Side-chain changes in a minibinder against MIX23

The surface that this binder covered on Protein MIX23, from Strongyloidea, was a long, largely helical face. Leucine, isoleucine, valine and phenylalanine side chains offered nonpolar patches, with glutamates, lysines and arginines scattered among them.

Target sequence: MSSSAQVDCKDLAAFMTRLGALRKADDSVIIELNDALPTQSFHPKNSRATCEHVGKRLAELQLERIALIERCLSENQQQENSVPQGTMEARLLRNTIRQIRAEFEVEEIIGARTRKAVDERCGKIF

Starting minibinder, 69 residues: NPSRREELREFRRAYEILVAQAPQLEDALAESLRRAGKDEDAVAAAVAELRRRYGKVAQRFLDRFPELQ

Predicted structure:
Amino acid sequence: MSSSAQVDCKDLAAFMTRLGALRKADDSVIIELNDALPTQSFHPKNSRATCEHVGKRLAELQLERIALIERCLSENQQQENSVPQGTMEARLLRNTIRQIRAEFEVEEIIGARTRKAVDERCGKIF
Amino acid sequence: NPSRREELREFRRAYEILVAQAPQLEDALAESLRRAGKDEDAVAAAVAELRRRYGKVAQRFLDRFPELQ
């Protein structure tokens, strides 16, 4: 519950490791969904509980990733603003900012995957 | 000496992605809860809370770059 999950945003490798762990957790929830709701399994109570758990967990994980990306982008931008232009430090920070910003594009792809997975397993049954 | 204009363009693209993701995440949550048998009041409450938390993240972005408003 504490700040133990707080990543040092100045450390790009630490940021990417934390983001990757959150993305891996997302993958594990999708695997859980697929394992719990195979095509031949239909216990309506289990299906409902599984869809609720998965939907909430995926939303929590994506929100946590988005918040992490936003925080680290802002912190590196603030640090870039305090460094003289044209220095090696400024160039490294700009590179870090570009890499962090690009992770929003990856999140867009993951979000589409999530929507599809939930629709396929928890959508209407016809 | 990269211009402020180029920096704003890059951050505008990031903000646009962030904003576009919110309704998709909300829809996915709503559908999963409806399939779980939750009534519309429970669905609306969960979506509203997600929207609130997401909105805080989006607002922190705008606070850094008020020119995007």
């Amino acid at each position: 519950m504490s700040s133990s999950a707080q990543v040092d945003c100045k450390d790009l490798a630490a940021f990417m490791t934390r983001l990757g762990a959150l993305r891996k957790a997302d993958d594990s929830v999708i695997i859980e969904l697929n394992d719990a709701l195979p095509t031949q399994s239909f216990h309506p109570k289990n299906s409902r509980a599984t869809c609720e758990h998965v939907g909430k967990r995926l939303a929590e994980l994506q929100l946590e990733r988005i918040a992490l990306i936003e925080r680290c982008l802002s912190e590196n931008q603030q640090q870039e603003n305090s460094v003289p232009q044209g220095t090696m430090e400024a160039r490294l920070l700009r590179n870090t900012i570009r890499q962090i910003r690009a992770e929003f594009e990856v999140e867009e792809i993951i979000g589409a995957r999530t929507r599809k997975a939930v629709d396929e397993r928890c959508g209407k049954i016809f | 000496n990269p211009s402020r204009r180029e920096e704003l363009r890059e951050f505008r693209r990031a903000y646009e992605i962030l904003v576009a993701q919110a309704p998709q995440l909300e829809d996915a949550l709503a559908e999963s809860l409806r399939r779980a048998g939750k009534d519309e009041d429970a669905v609306a409450a969960a979506v509203a809370e997600l929207r609130r938390r997401y909105g805080k993240v989006a607002q922190r972005f705008l606070d850094r770059f008020p020119e995007l408003q």

The binder's first helix ran along this face, from Phe11 against target Leu73 and Ile97 to Ala36 against target Glu52. Its second helix covered target Leu63, Ile66 and Glu70. Every statement about binding here came from a predicted assessment of the interface, and the structures too were computed rather than measured. Each trial was compared with the parent, the best design up to that point.

Trial 1 made p.Ser32Leu and ranked far lower than the starting design. Binder Ser32, in the first helix, had only grazed target Cys51, Glu52, Gly55 and Val118. With leucine there, the binder could not be placed reliably. The serine's light contact may have reflected a tight space with little room for more bulk.

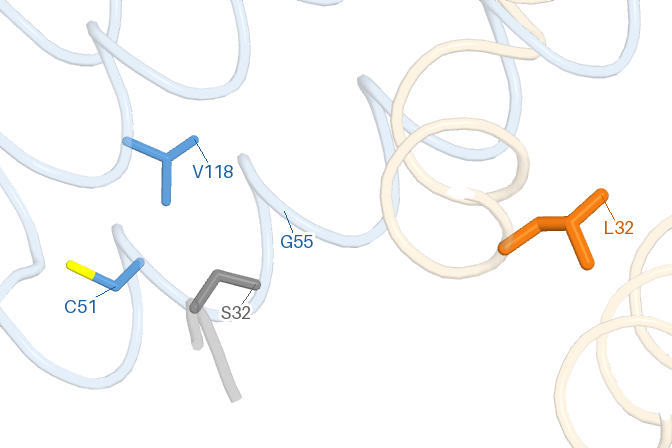
The p.Ser32Leu variant laid onto the parent's pose, with the old side chain gray, the new one orange and target Cys51, Gly55 and Val118 blue. The close-ups each come from a single predicted structure, whose polar contacts are dashed; the text counts only contacts that most of the models share.

Trial 2 combined p.Leu18Ile and p.Asp27Glu, and predicted binding was weaker. Both sites lay in the first helix. Binder Leu18 had rested against target Ile66, whereas isoleucine met target Phe104 instead. Glutamate at position 27 lost the aspartate's faint contact with target Arg115. Isoleucine branches closer to the backbone and may have fitted less well, but the two effects were not separated.

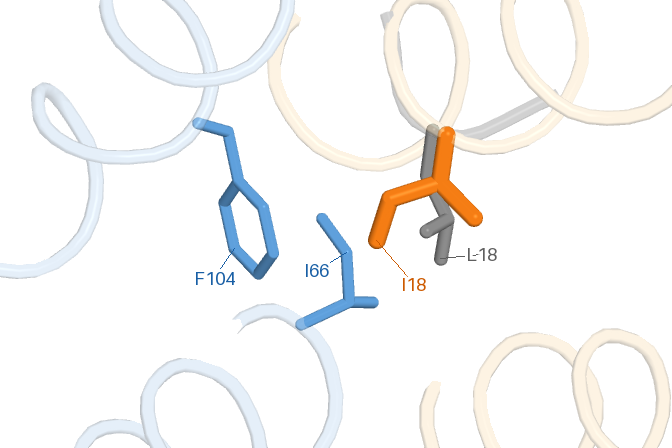
The p.Leu18Ile mutation with target Ile66 and Phe104.

With p.Leu33Met in trial 3, the modelled interface deteriorated sharply. Binder Leu33, late in the first helix, had lain against target Glu52 and Lys56, and the variant had no dependable bound arrangement. Charged side chains have nonpolar stems, which a compact leucine may have covered better than a flexible methionine.

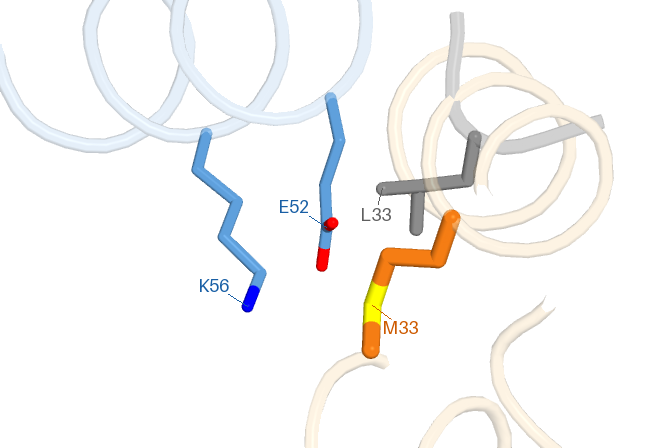
The p.Leu33Met mutation beside target Glu52 and Lys56.

Trial 4 paired p.Arg35Leu with p.Phe65Ala and was expected to reduce affinity greatly. Binder Arg35, near the end of the first helix, had leaned on target Cys122 and Gly123 and hydrogen-bonded to their backbone. Binder Phe65, in a loop, had covered target Gln77. The pair removed both a hydrogen-bond donor and an aromatic ring, and the binder's position became uncertain. Either loss could have been responsible.

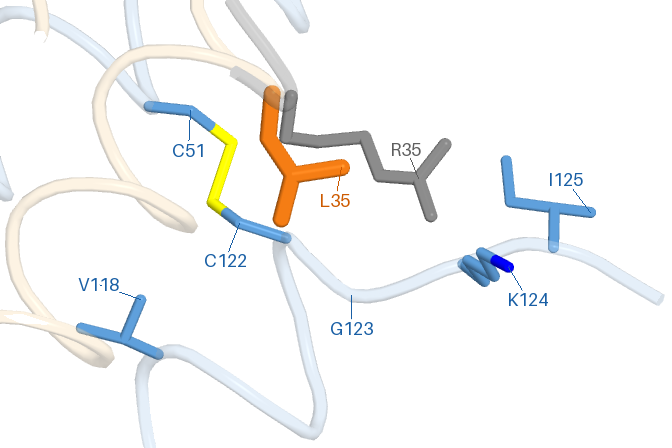
The p.Arg35Leu site, overlaid on the parent's pose, with target Cys51, Val118, Cys122 and Gly123.

Trial 5 introduced p.Pro2Arg and p.Ala28Met, and the modelled interface improved greatly. Binder Ala28 had reached only target Arg115, while methionine extended to target Leu58, Ala59 and Val118 as well, plausibly burying a nonpolar patch. At the start of the same helix, Pro2 had made no lasting contact. Arginine formed a salt bridge with target Glu80 and lay against target Arg94 despite their like charges. Binder Glu10 also switched its salt bridge from target Arg98 to Arg101. Neither mutation could be credited alone, and both were carried forward in the new parent.

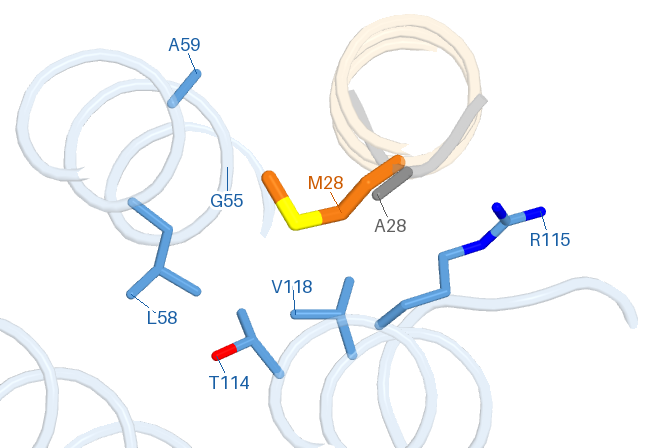
The p.Ala28Met mutation among target Leu58, Ala59, Arg115 and Val118.

In trial 6, p.Leu50Met ranked lower than this parent. Binder Leu50, in the second helix, had just brushed target Ala59 and Leu63, and methionine pressed more fully against both. The added contact did not explain the poorer result, although holding a flexible side chain still can carry a cost.

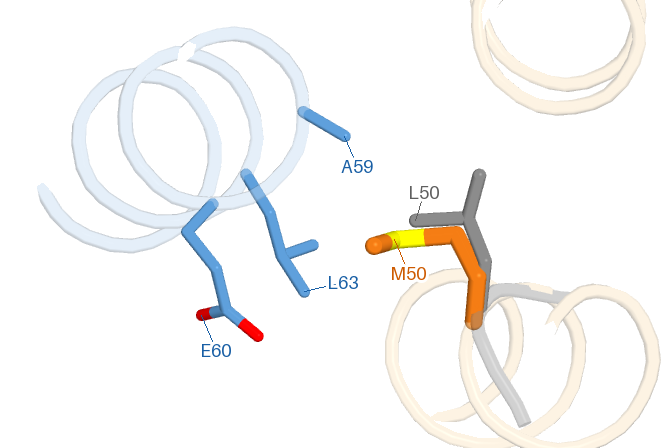
The p.Leu50Met mutation near target Ala59, Glu60 and Leu63.

Trial 7 made p.Leu29Glu and p.Tyr54Phe, giving much weaker predicted binding. Binder Leu29 in the first helix had contacted target Lys56, and Tyr54 in the second had covered target Leu63 and Ile66. No trustworthy pose emerged for the variant. Glutamate might have paired with the lysine, but partly burying a charge can cost more than it returns. Loss of the tyrosine hydroxyl could also have contributed.

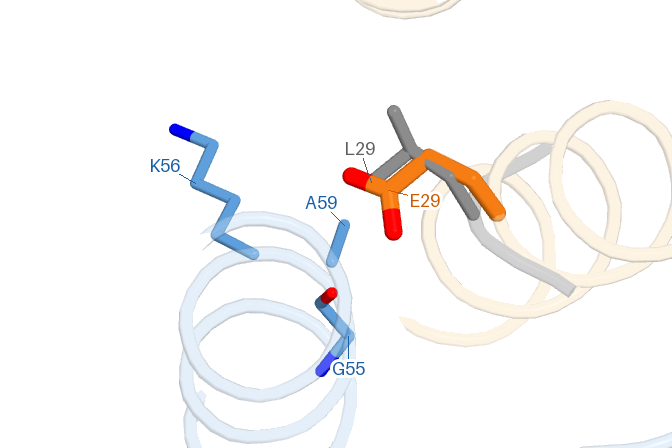
The p.Leu29Glu site, overlaid on the parent's pose, with target Gly55, Lys56 and Ala59.

The mutation in trial 8, p.Arg35Ala, was expected to enhance affinity. Alanine kept the arginine's packing against target Cys51 and Cys122, suggesting that a small, helix-favoring residue was enough there. Binder Glu31 gained contact with target Asp119 and Gly123, and binder Leu50 with target Leu63, although binder Gln21 lost its hydrogen bond to the backbone of target Glu107. Removing the long side chain may have let the binder settle differently. This design became the parent.

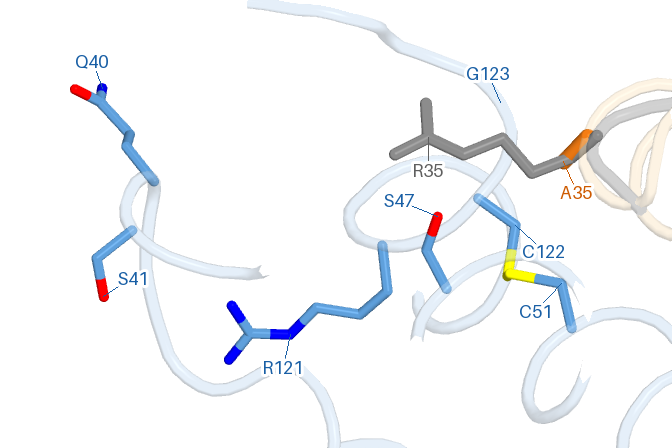
The p.Arg35Ala mutation with target Cys51, Arg121, Cys122 and Gly123.

Trial 9 tested p.Glu10Asp, which ranked far lower. Early in the first helix, aspartate retained both the packing and the salt bridge with target Arg101, while distant binder Glu31 lost contact with target Asp119. These contacts hardly accounted for so large a drop. Aspartate's shorter reach and lower helix propensity were possible causes.

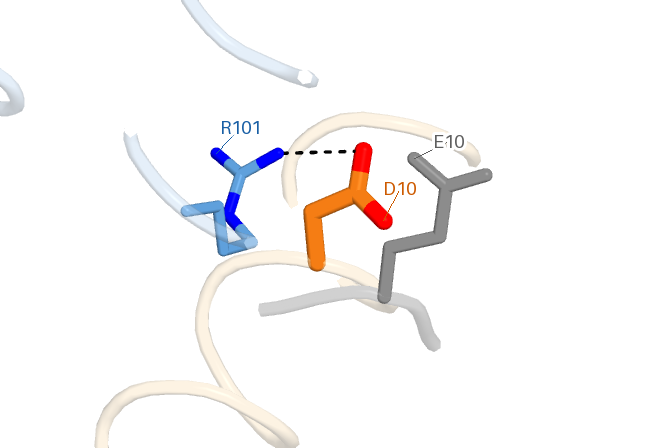
The p.Glu10Asp mutation beside target Arg101.

In trial 10, p.Lys38Arg left predicted binding about the same. The binder's loop lysine had formed a salt bridge with target Glu52. Arginine preserved it and added packing, but also approached the positive charge of target Lys56, so gain and penalty may have cancelled. The parent kept its lysine.

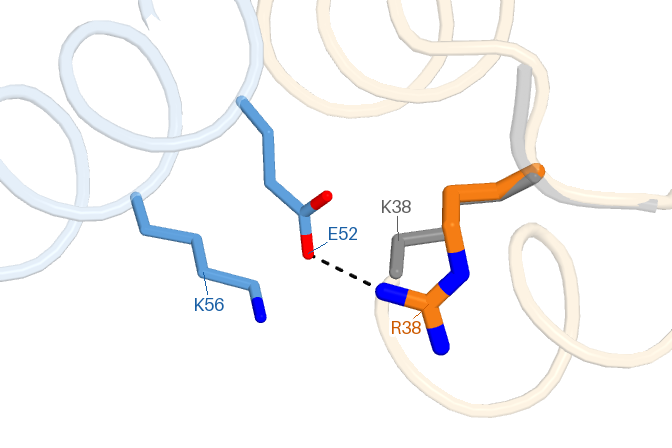
The p.Lys38Arg mutation with target Glu52 and Lys56.

Trial 11 brought together p.Ala14Pro and p.Leu25Asp, and the modelled interface deteriorated severely. Binder Ala14 had touched target Arg101, and binder Leu25 had sat against target Ala59 and Gln62. The binder moved, leaving proline without a steady partner and aspartate against target Asn95, in a salt bridge with target Arg98. Proline could have distorted the first helix, and aspartate put a charge on its packing face, so either might have displaced it.

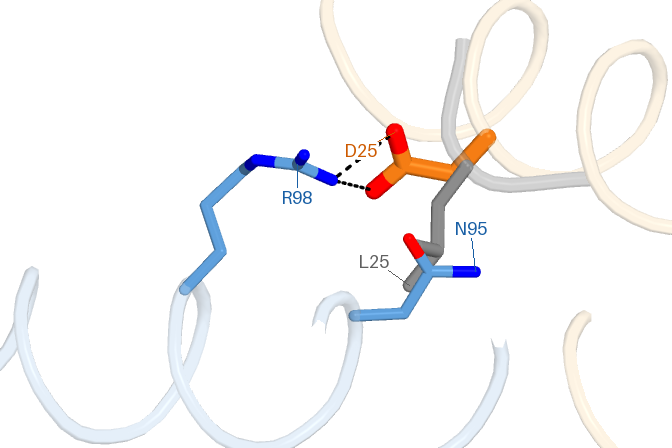
The p.Leu25Asp site with target Asn95 and Arg98, the parent laid onto the variant's pose.

Trial 12 combined p.Ser32Leu and p.Lys38Arg and ranked far below the parent. Leucine now packed against target Val118 and Cys122, and arginine again paired with target Glu52. However, binder Gln24 lost its hydrogen bond to target Arg115, and binder Asp27 lost its salt bridge to the same residue. Since the arginine alone had been neutral, leucine was the likelier cause.

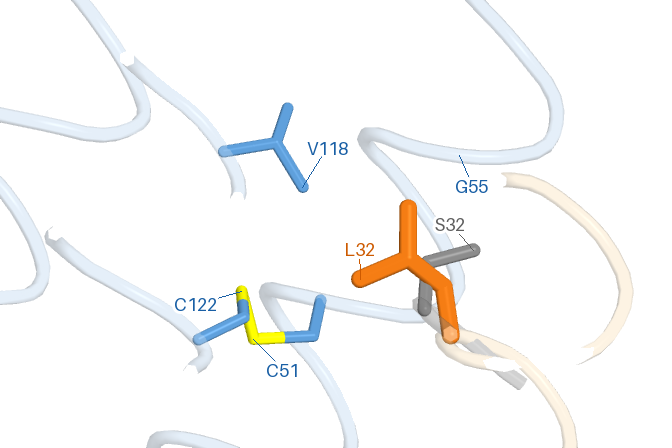
The p.Ser32Leu mutation among target Cys51, Gly55, Val118 and Cys122.

With p.Ser32Ala and p.Leu50Val, trial 13 ranked about level with the parent. Alanine made the same glancing contacts as serine, suggesting that the hydroxyl was dispensable. The shorter valine only skimmed target Ala59 and Leu63, where leucine had packed against the latter. The pair was tolerated, but neither mutation was kept.

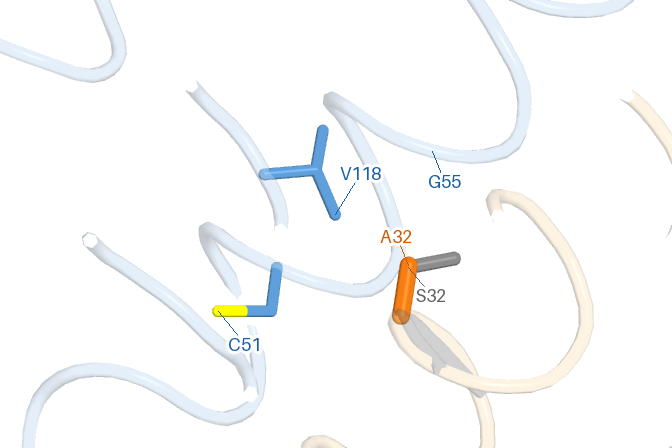
The p.Ser32Ala mutation near target Cys51, Gly55 and Val118.

Trial 14 made p.Ser32His and p.Arg53Gly, and predicted binding was far weaker. Histidine put a ring in the serine's place beside target Gly55. Glycine removed a second-helix side chain that had formed a salt bridge with target Glu60 and covered target Leu63. The complex could not be modelled with confidence, and crowding, lost contacts or a looser helix were all plausible reasons.

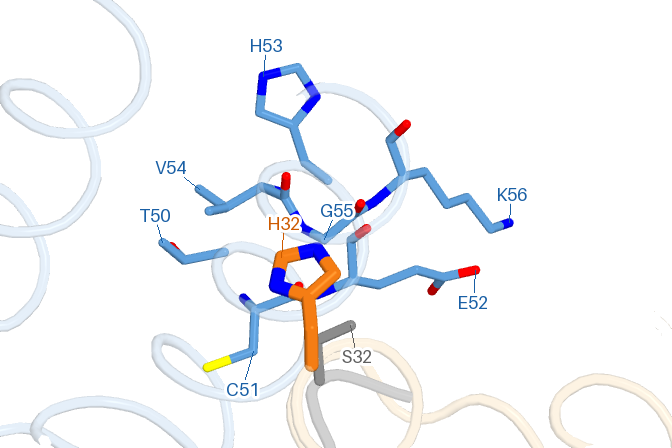
The p.Ser32His site, overlaid on the parent's pose, with target Cys51, Glu52, Gly55 and Lys56.

Trial 15 applied p.Ser32Leu alone to the current parent and was expected to reduce affinity substantially. Leucine made firmer contact than serine, reaching target Cys51, Gly55, Val118 and Cys122. Yet binder Asp27 lost its salt bridge with target Arg115, binder Met28 left target Ala59, and binder Gln21 left target Glu108. The extra bulk apparently gained local packing at the expense of the fit further along the helix.

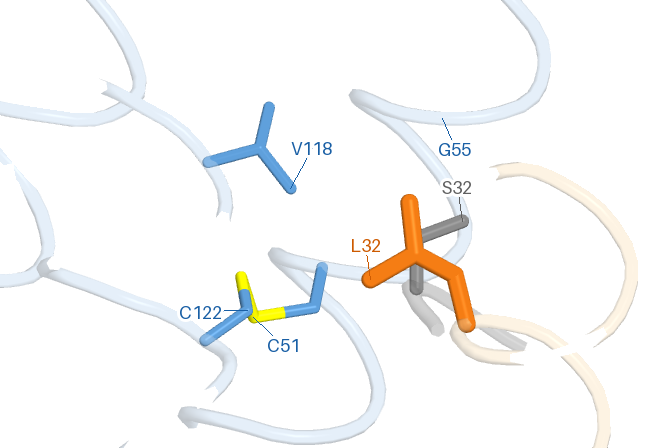
The p.Ser32Leu mutation facing target Cys51, Gly55, Val118 and Cys122.

In trial 16, p.Leu25Asn with p.Met28Ala ranked much lower. The binder shifted, with asparagine against target Ala67 instead of the leucine's partners, Ala59 and Gln62. Alanine retained none of the methionine's contacts, and binder Glu10 lost its salt bridge with target Arg101. Stripping nonpolar bulk from neighboring helical turns probably removed an anchor, though each mutation's share was unknown.

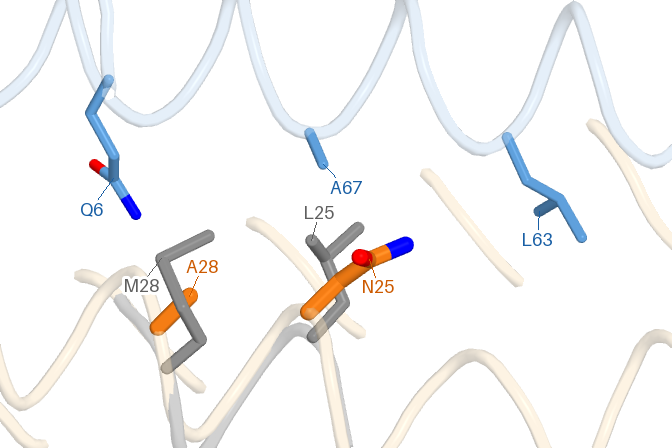
The p.Met28Ala and p.Leu25Asn sites with target Gln6, Leu63 and Ala67, the parent laid onto the variant's pose.

Trial 17 tested p.Glu7Gln, with essentially unchanged predicted binding. Binder Glu7, early in the first helix, had hydrogen-bonded to target Gln77 while close to the like charge of target Glu80. Glutamine removed that repulsion and bonded to target Gln77, Glu80 and Asn81. Binder Phe11 meanwhile lost contact with target Ile97 and Arg101, perhaps offsetting the benefit. The parent was retained.

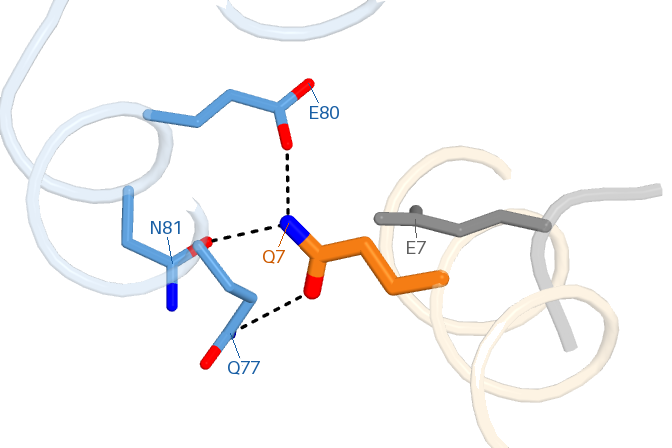
The p.Glu7Gln mutation with target Gln77, Glu80 and Asn81.

After p.Met28Phe and p.Ala35Glu in trial 18, the modelled interface deteriorated markedly. Binder Met28 had fitted among target Leu58, Ala59, Arg115 and Val118, and binder Ala35 against target Cys51 and Cys122. The variant found no convincing placement. A rigid ring may have been too wide for the first site, or a carboxylate poorly suited to the second.

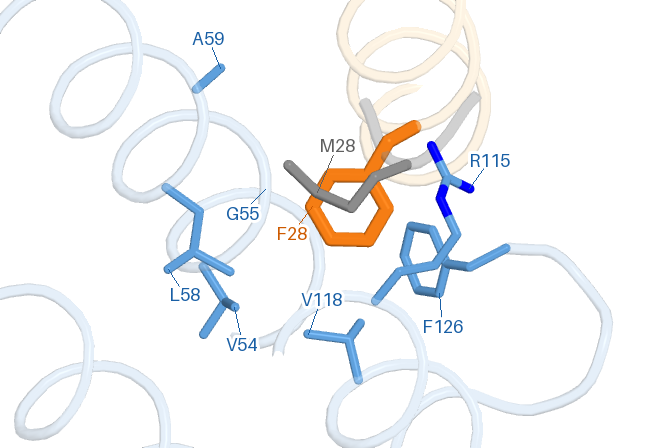
The p.Met28Phe mutation among target Leu58, Ala59, Arg115, Val118 and Phe126.

Trial 19 made p.Phe65Leu and ranked about the same as the parent. This loop position lost its contact with target Gln77, and binder Phe11 came away from target Leu73. The aromatic ring therefore seemed to contribute little that leucine could not replace. The mutation was not adopted.

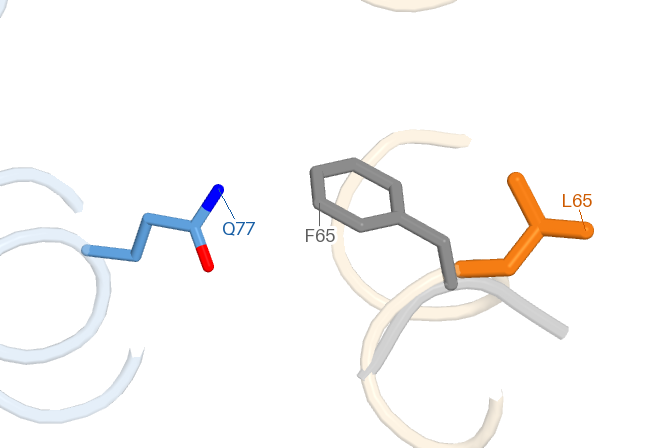
The p.Phe65Leu mutation near target Gln77.

The best design overall came from trial 8 and carried p.Pro2Arg, p.Ala28Met and p.Arg35Ala. It ranked far higher than the start, and its interface was predicted with confidence.

Final sequence: NRSRREELREFRRAYEILVAQAPQLEDMLAESLRAAGKDEDAVAAAVAELRRRYGKVAQRFLDRFPELQ

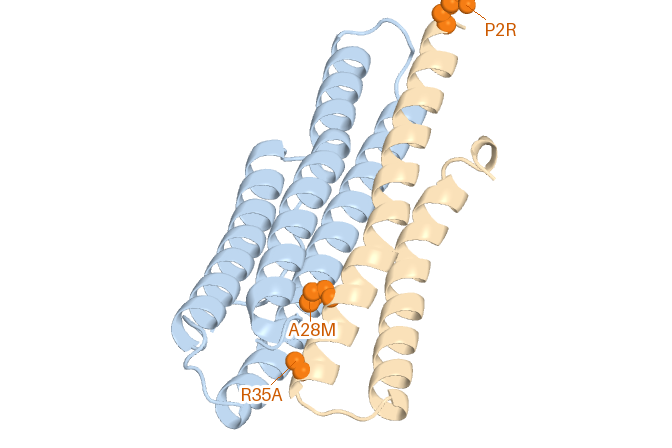
The whole final complex, with the target pale blue, the binder pale orange and the side chains that differ from the start as orange spheres.

Overall, the predictions favored a binder with well-fitted nonpolar side chains along both helices. In the first, Phe11, Ile17 and Leu18 covered the region of target Ile66, Leu73, Ile97 and Phe104, while Leu25, Met28, Leu29 and Leu33 covered that of target Lys56, Leu58, Ala59 and Val118. In the second, Leu50, Tyr54, Val57 and Phe61 lay along target Leu63 to Leu73. Salt bridges flanked this packing, joining binder Glu10, Asp27, Lys38, Arg53 and Arg60 to target Arg101, Arg115, Glu52, Glu60 and Glu70, respectively.

At individual binder positions, the predictions favored methionine at 28 together with arginine at 2, a small serine or alanine at 32, alanine at 35, glutamate over aspartate at 10, and leucine over methionine at 33 and 50. Positions 7, 38 and 65 tolerated conservative changes without gain. The changes to avoid, by the same predictions, were bulk at 32 and, on the evidence of paired mutations only, polar replacements for Leu25 or Leu29, a ring at 28, an acid at 35, and proline or glycine within the helices.